Client: The site on this DUF91 domain-containing protein mixes greasy side chains with acidic and basic ones. How does a minibinder cover the former while accommodating the charges?

The target sequence is: MMCEEMGFNAVKELSTIDGARIDLAILRENEKILAIEFENSYKWIKQRVLYNAIKVHRDGFSRLWIVYPFNNKPLRNSWVGSFIEELGVEVEVVHPKEVEEKVRNFLASLVGYDSKL

The starting binder is: SSSSSSSSSSLAKAFKAKVEKAAKAFLKEKGDVSDEVMEELEELIKKLVKELPKILSPEALEDVRDEVLEKVMRPRMEKYRQKLFELLV

A model of the two together, with the target as the first chain:
């Protein structure tokens, strides 16, 4: 609903060219705008972030949000964050309570001053 | 025989269930999942894991912590995921 009103297409469980799945993908015409992945693996979160960054990069995304509830910061002080930056994917860790508002604000910023009539 | 007590794996599973029960009760009481609540949950689980019998290896104690955190949060993460799908899709 919200995505269509703003000119975006949201797809759940987007199949990648490598046969994996992206939890939620936001597209606009010919453009892959944002990939969103939900994760709650406390022990393996760094490996999960790395895997997801590679997965979405290979499918043409340059922006990834990892929705993650725990306070162990996988990108802070880690080689994983540096490697993903070199790969060319902008990765953010987003708290589950904040993701709805963050998506709304992000899409509005892409549409410009008046996101909708 | 002298080594017939519950195996490490079986003992860890029993204590994991106790820690899970406490973690689920904590989340039910809080109702909300703010950064502060998540910090409190992590501290609660860390304290409970420290109370487990020392016959468990450090790796087994960490596994209990990690598995409980993942398990108790999975339903809440799924609810957030579905809520986001309903908003966007």
């Amino acid at each position: 609903m919200m995505c269509e009103e703003m000119g975006f297409n949201a797809v759940k469980e987007l199949s990648t060219i490598d046969g994996a799945r992206i939890d939620l993908a936001i597209l606009r015409e010919n453009e892959k705008i944002l990939a969103i992945e939900f994760e709650n693996s406390y022990k393996w979160i760094k490996q999960r972030v790395l895997y997801n960054a590679i997965k979405v990069h290979r499918d043409g995304f340059s922006r990834l949000w990892i929705v993650y509830p725990f306070n162990n910061k996988p990108l802070r002080n880690s080689w994983v964050g540096s490697f993903i930056e070199e790969l060319g994917v902008e990765v953010e860790v987003v708290h589950p309570k904040e993701v709805e508002e963050k998506v709304r604000n992000f899409l509005a910023s892409l549409v410009g001053y008046d996101s909708k009539l | 025989s002298s080594s017939s007590s519950s195996s490490s794996s079986s003992l860890a599973k029993a204590f994991k269930a106790k820690v899970e029960k406490a973690a689920k009760a904590f989340l039910k009481e809080k109702g909300d999942v703010s950064d502060e609540v998540m910090e409190e949950l992590e501290e609660l689980i860390k304290k409970l894991v420290k109370e487990l019998p020392k016959i468990l290896s450090p790796e087994a104690l960490e596994d209990v912590r990690d598995e409980v955190l993942e398990k108790v949060m999975r339903p809440r993460m799924e609810k957030y995921r579905q809520k986001l799908f309903e908003l966007l899709v």

Consultant: The structures here are models, so every effect on binding is a prediction rather than a measurement. The binder lies against the target mainly through its third helix, with help from its second. Each trial is compared with the parent, the best design so far.

Client: Could E42R+L84V give the binder a tighter hold on the target?

Consultant: No, a far looser hold is predicted. Arg42, in the second helix, only grazes target Tyr42, where glutamate packed. Val84, in the third, keeps target Phe38 and Val99 but loses Leu24, Ile36 and Glu100. Neither can be blamed alone.

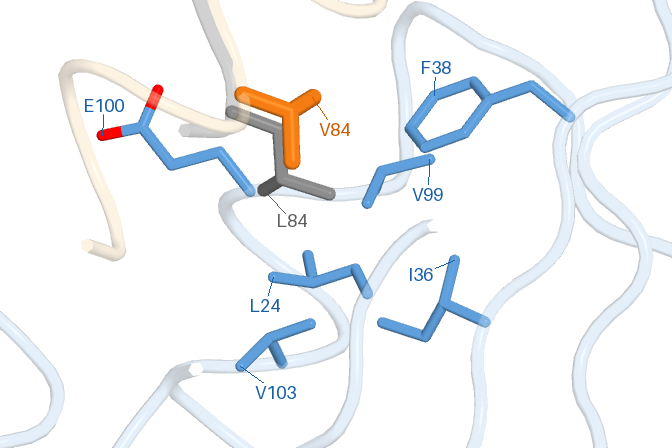
L84V with target Leu24, Ile36, Phe38 and Val99, showing the old side chain in gray, the new in orange and the target in blue. In every panel, a dashed line is a polar contact in that particular model; the description keeps to bonds found in a majority of the models.

Client: Suppose D66E+K83L were introduced. What would happen to binding?

Consultant: It would probably weaken. Glu66 keeps aspartate's contacts with target Tyr42 and Lys43, but uncharged Leu83 gives up the salt bridge to target Glu100, a plausible cost.

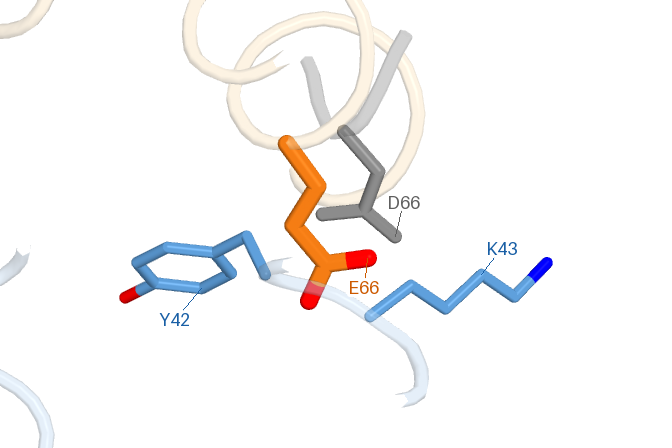
D66E with target Tyr42 and Lys43.

Client: Might the Y80W+L84G variant be expected to bind more poorly?

Consultant: No; binding should be similar, and the parent stays. Trp80 rests on target Pro96 and Lys97 as tyrosine did, while Gly84 abandons nearly all of leucine's packing. The contacts don't explain this tolerance, which cautions against blaming Val84 earlier.

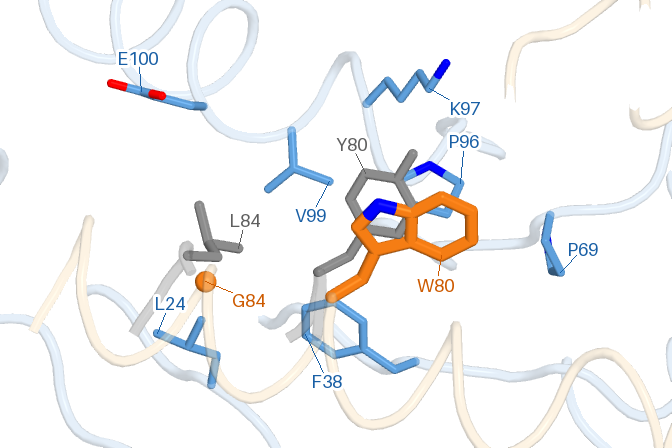
Y80W+L84G with target Leu24, Phe38, Pro96 and Lys97.

Client: Sort K46R+L69I into one of three bins: stronger binder, weaker binder, or no change.

Consultant: Weaker binder, as modelled. Arg46 loses lysine's faint touch on target Tyr42, and Ile69 still meets Tyr42 and Phe70. Binder Asp35 also loses its hydrogen bond to target His95, but no cause is clear.

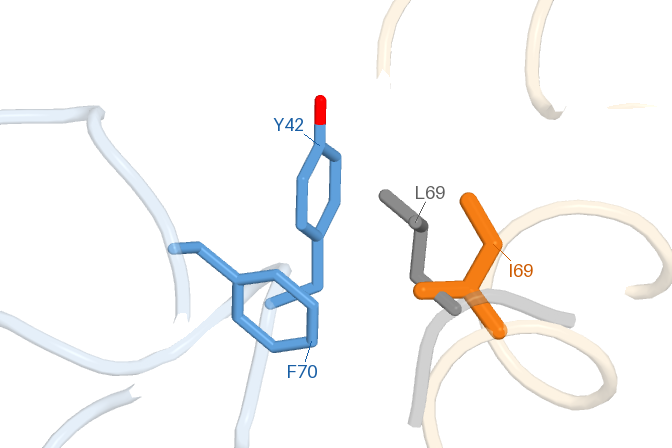
L69I with target Tyr42 and Phe70.

Client: Could S34Q+M77F tighten the hold?

Consultant: No, the predicted hold is far looser, with no reliable placement of the binder. Loop residue Ser34 only brushed target Lys97, whereas Met77 nestled among target Phe38, Asn40, Val67, Pro69 and Pro96. A rigid ring may not fit where flexible methionine does.

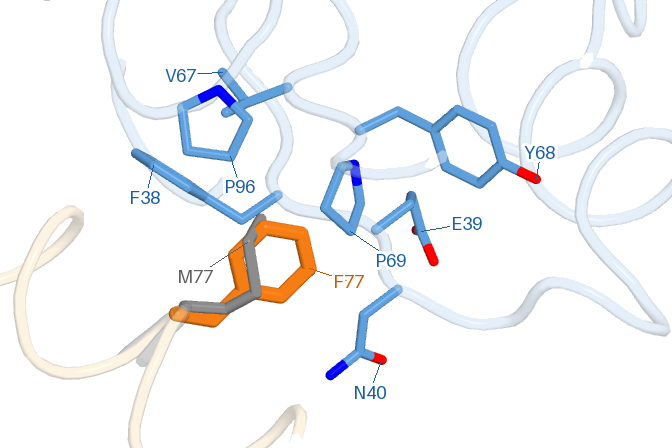
M77F with target Phe38, Asn40, Val67, Pro69 and Pro96.

Client: What would happen with D32E+L69E?

Consultant: Binding would probably weaken sharply, and the docking becomes uncertain. Loop residue Asp32 paired with target Lys97, and Leu69 lay against target Tyr42 and Phe70. Glutamate preserves the charge at 32, so putting an acid against those rings seems the likelier problem.

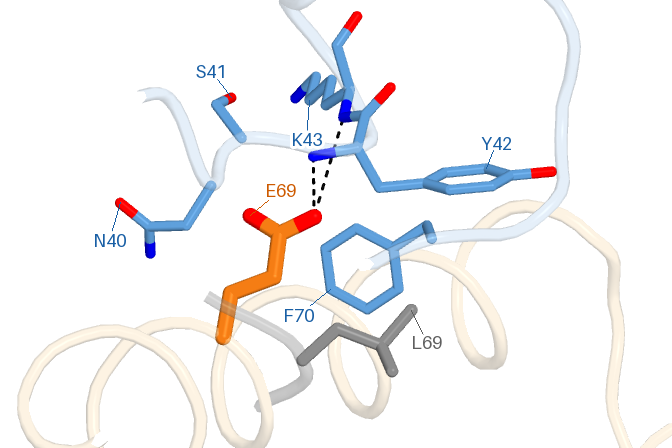
L69E with target Tyr42 and Phe70.

Client: Might M73F+E86K be expected to bind more poorly?

Consultant: No; it should bind better, and it becomes the parent. Phe73 takes over methionine's packing on target Pro69 and Phe70, where a flat ring may sit well. Lys86, replacing a glutamate with no steady contact, just brushes target Met1. Binder Glu42 and Lys46 also gain packing on target Phe70 and Tyr42 respectively, though Met38 leaves Phe70. The credit belongs to the pair.

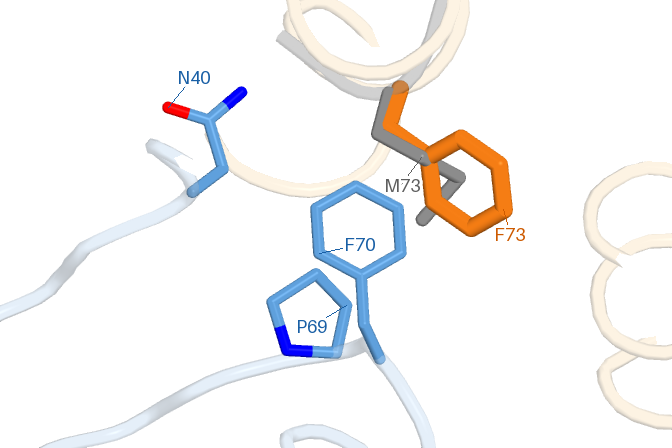
M73F with target Pro69 and Phe70.

Client: Which bin for E39R+D63H: stronger, weaker or unchanged?

Consultant: Weaker, by prediction. Binder Glu39 and Asp63 formed salt bridges with target Lys97 and Lys43 respectively. Arginine and histidine keep neither, suggesting that these lysines prefer acidic partners.

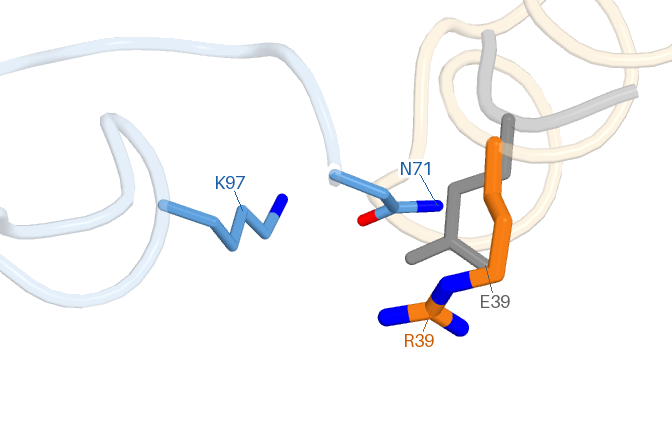
E39R with target Asn71 and Lys97.

Client: Could K46R+D63E+R65S+E70D give a tighter hold?

Consultant: No, a much looser one is expected, and no bound arrangement is trustworthy. In the parent, Lys46 and Arg65 lean on target Tyr42, Asp63 pairs with Lys43, and Glu70 hydrogen-bonds along the target's Asn40 to Tyr42 loop. Shorter side chains at 65 and 70 may fall short, but the effects can't be separated.

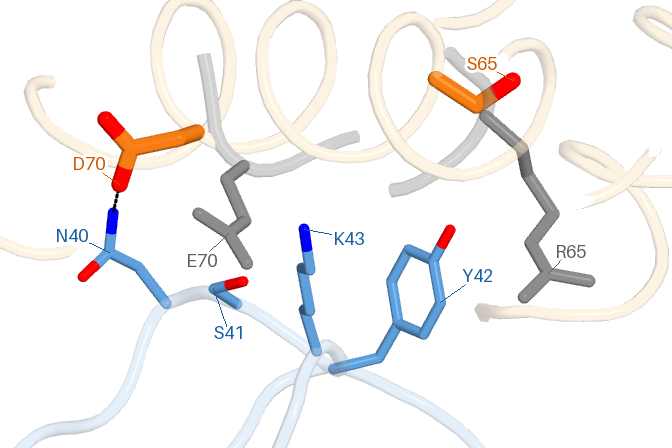
R65S and E70D with target Asn40, Ser41, Tyr42 and Lys43.

Client: Suppose E59I+L69Y were introduced. How would binding respond?

Consultant: It would probably fall steeply. Position 59 makes no lasting contact either way. Tyr69 keeps target Phe70 but loses Tyr42, and binder Glu42 and Lys46 lose packing on the same rings. The larger side chain may disturb this cluster.

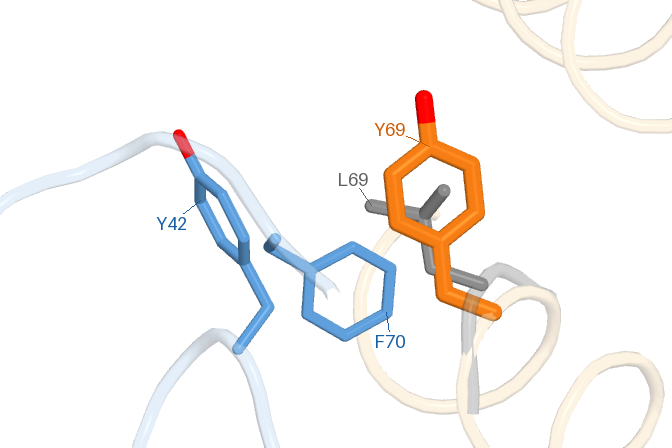
L69Y with target Tyr42 and Phe70.

Client: Might E42F+L69W+E70D+F85W bind more poorly?

Consultant: Yes, far poorer binding is expected. Phe42 reaches target Tyr42 and Phe70 but forfeits a hydrogen bond to the Asn71 backbone. Trp69 loses target Tyr42, though it bonds to Asn40, and Asp70 loses glutamate's hydrogen bonds. Trp85 spreads onto target Ala10 and Val11 while leaving Asp23. The added aromatic surface apparently fails to compensate.

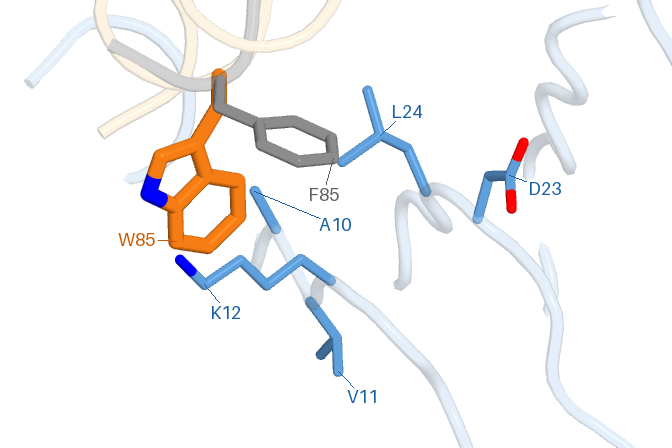
F85W with target Ala10, Val11, Lys12, Asp23 and Leu24.

Client: Where would you sort D35S+K86R?

Consultant: Among the predicted weaker binders, by a wide margin. Ser35 gives up aspartate's contact with target Lys97, Arg86 loses a slight touch on Met1, and binder Lys46 stops packing on target Tyr42. These modest changes hardly explain so large a drop.

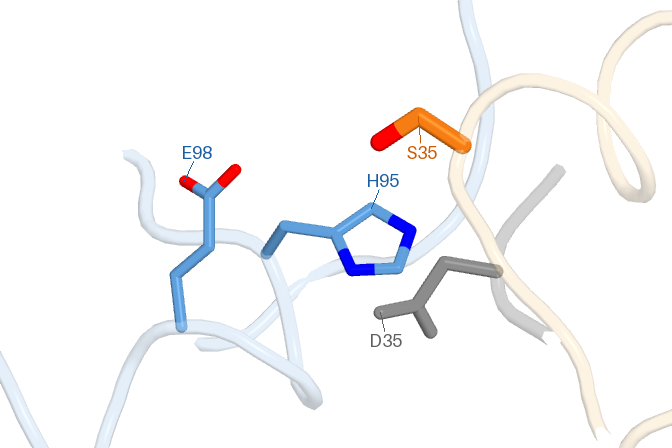
D35S with target His95 and Glu98, the old binder laid onto the new pose.

Client: Could E42Q+K46R strengthen the grip?

Consultant: No, the modelled grip loosens. Gln42 keeps target Phe70 but loses the bond to Asn71, and Arg46 loses lysine's packing and hydrogen bond with target Tyr42. Even similar side chains can miss a partner, perhaps through altered length or bonding geometry.

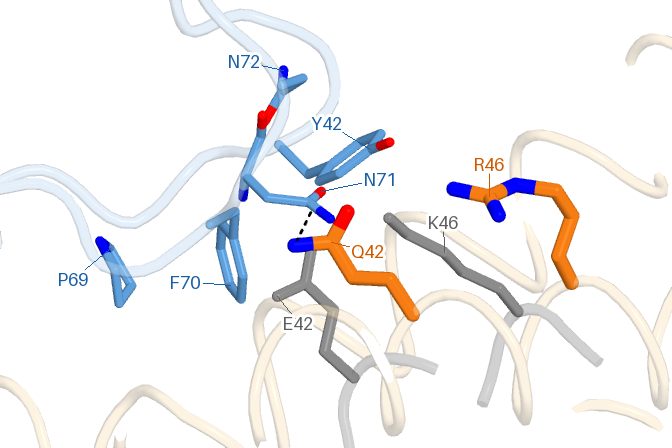
E42Q+K46R with target Tyr42, Phe70 and Asn71.

Client: What would S3A+Y80R do to binding?

Consultant: It would likely improve, and this becomes the parent. Position 3, near the binder's amino terminus, has no steady target contact, and Arg80 packs on target Pro96 and Lys97 just as tyrosine did. A positive charge near target Glu100 may help, though the contacts don't establish that.

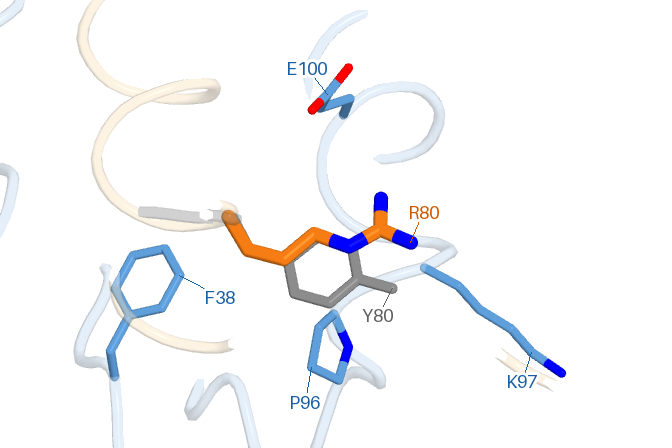
Y80R with target Pro96, Lys97 and Glu100.

Client: Would you expect F73A+L88K to bind more poorly?

Consultant: Yes, much more poorly, with no dependable modelled complex. Alanine removes the ring covering target Pro69 and Phe70, and lysine brings charge to where Leu88 met target Met2, Cys3 and Val103. Either could spoil hydrophobic packing.

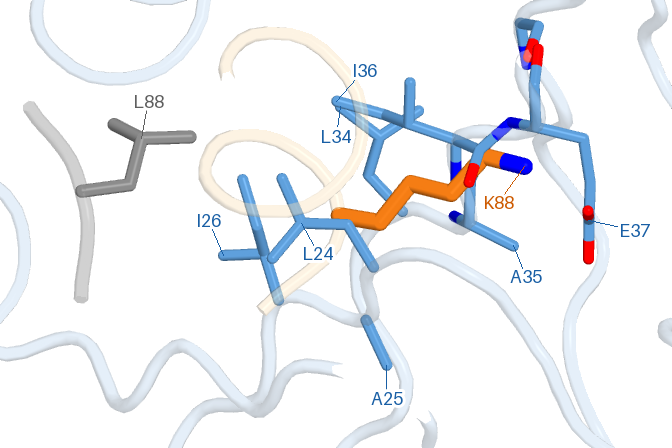
L88K with target Leu24, Ile26 and Ile36, the variant laid onto the earlier design's pose.

Client: Sort A60D+D63E+R76Y+L87I: stronger, weaker or no change?

Consultant: A predicted stronger binder, and the new parent. Tyr76 packs on target Pro96, whereas arginine had no steady partner. Glu63 retains the salt bridge to target Lys43, and position 60 stays out of contact. Ile87 still packs on target Met2 and Glu100, but without leucine's backbone hydrogen bond. The new ring contact is a plausible contributor, though it isn't isolated.

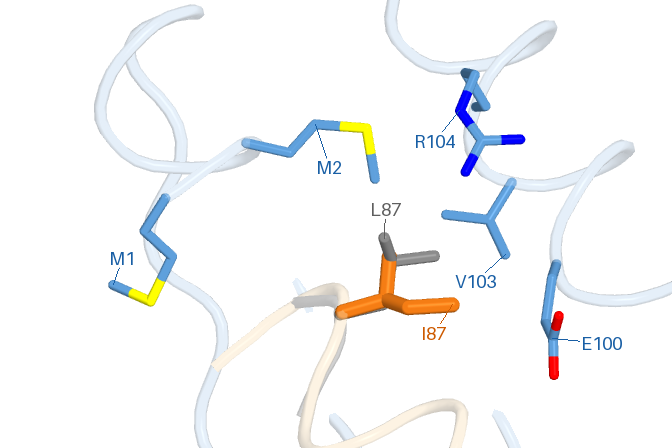
L87I with target Met2 and Glu100.

Client: Could V68S+F85Y make the hold tighter?

Consultant: No, it should be far looser. Tyr85 keeps phenylalanine's packing on target Lys12, Asp23 and Leu24 and adds a hydrogen bond to the Asp23 backbone. Position 68 has no steady target contact, so serine might unsettle the binder's own helix; binder Asp66 does lose target Tyr42. An extra hydrogen bond guarantees nothing.

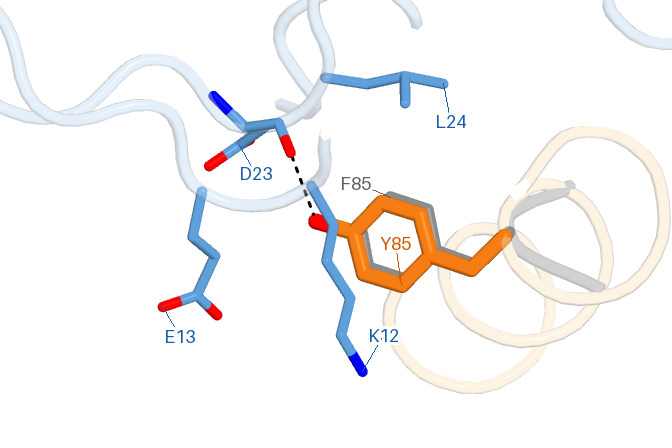
F85Y with target Lys12, Asp23 and Leu24.

Client: Suppose F73V+K83Y were introduced. What then?

Consultant: Binding would probably weaken greatly. The smaller Val73 keeps target Phe70 but loses Pro69, and Tyr83 trades the salt bridge with target Glu100 for a hydrogen bond. The binder's second helix also loses bonds to target Lys97 and Asn71. This fits the earlier setbacks involving Ala73 and Leu83.

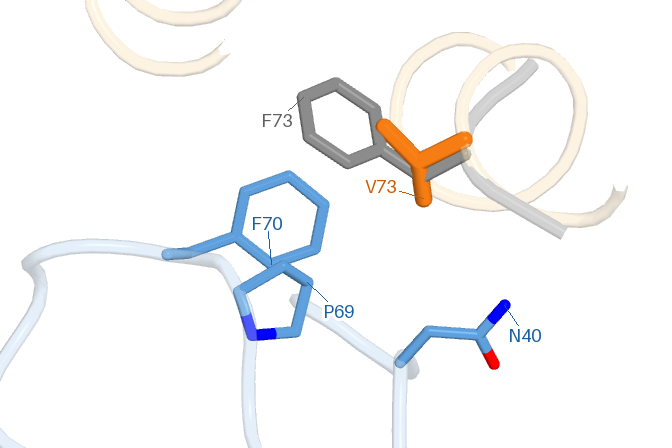
F73V with target Pro69 and Phe70.

Client: Might E70T+R81V be expected to bind more poorly?

Consultant: Yes, poorer binding is expected. Thr70 still hydrogen-bonds to target Asn40 but loses glutamate's packing there and on Ser41. Val81 keeps target Phe38 yet surrenders arginine's salt bridges to Glu13 and Asp23, probably leaving those acids less well matched.

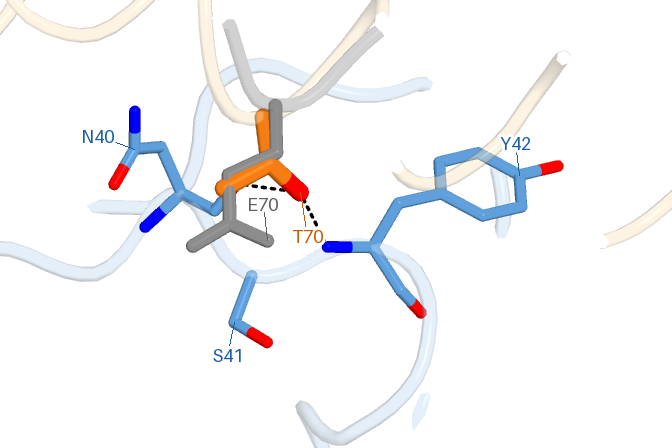
E70T with target Asn40 and Ser41.

Client: Which design comes out best overall?

Consultant: The one carrying M73F+E86K, S3A+Y80R and A60D+D63E+R76Y+L87I. It is predicted to bind far better than the start, with a confidently modelled interface in which Arg80 also forms a salt bridge with target Glu100.

Its sequence is: SSASSSSSSSLAKAFKAKVEKAAKAFLKEKGDVSDEVMEELEELIKKLVKELPKILSPEDLEEVRDEVLEKVFRPYMEKRRQKLFKILV

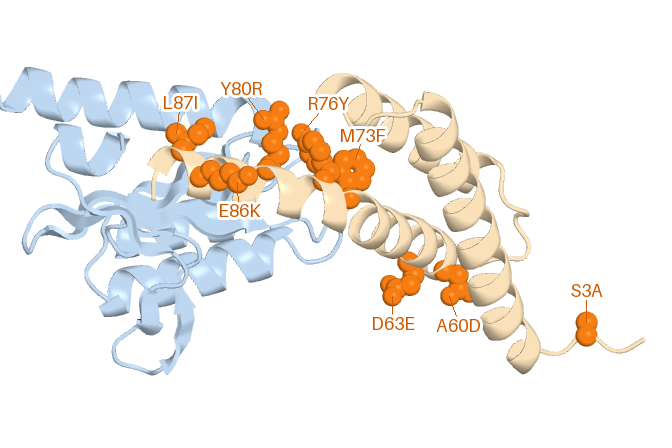
The final complex, with the target pale blue, the binder pale orange and side chains that differ from the start as orange spheres.

Client: So what does this target want from a binder?

Consultant: The predictions favor a hydrophobic stripe along the binder's third helix: Leu69 against target Tyr42 and Phe70, Phe73 over Pro69 and Phe70, Tyr76 on Pro96, flexible Met77 beside Phe38, Phe85 on Leu24, and Leu88 by Met2 and Val103. Leu84 packs broadly too, although glycine is tolerated there alongside Trp80.

Around that stripe they favor complementary charges: binder acids at 39 and 63 for target Lys97 and Lys43, Arg81 for Glu13 and Asp23, and Arg80 and Lys83 for Glu100. Binder Glu42, Lys46 and Glu70 are best kept against the target's loops.

They disfavor charge or large rings at 69, small side chains at 73, a ring at 77, lysine at 88, arginine at 46, and removing those charge pairs. Since substitutions always come in groups, each preference for a single position remains an inference.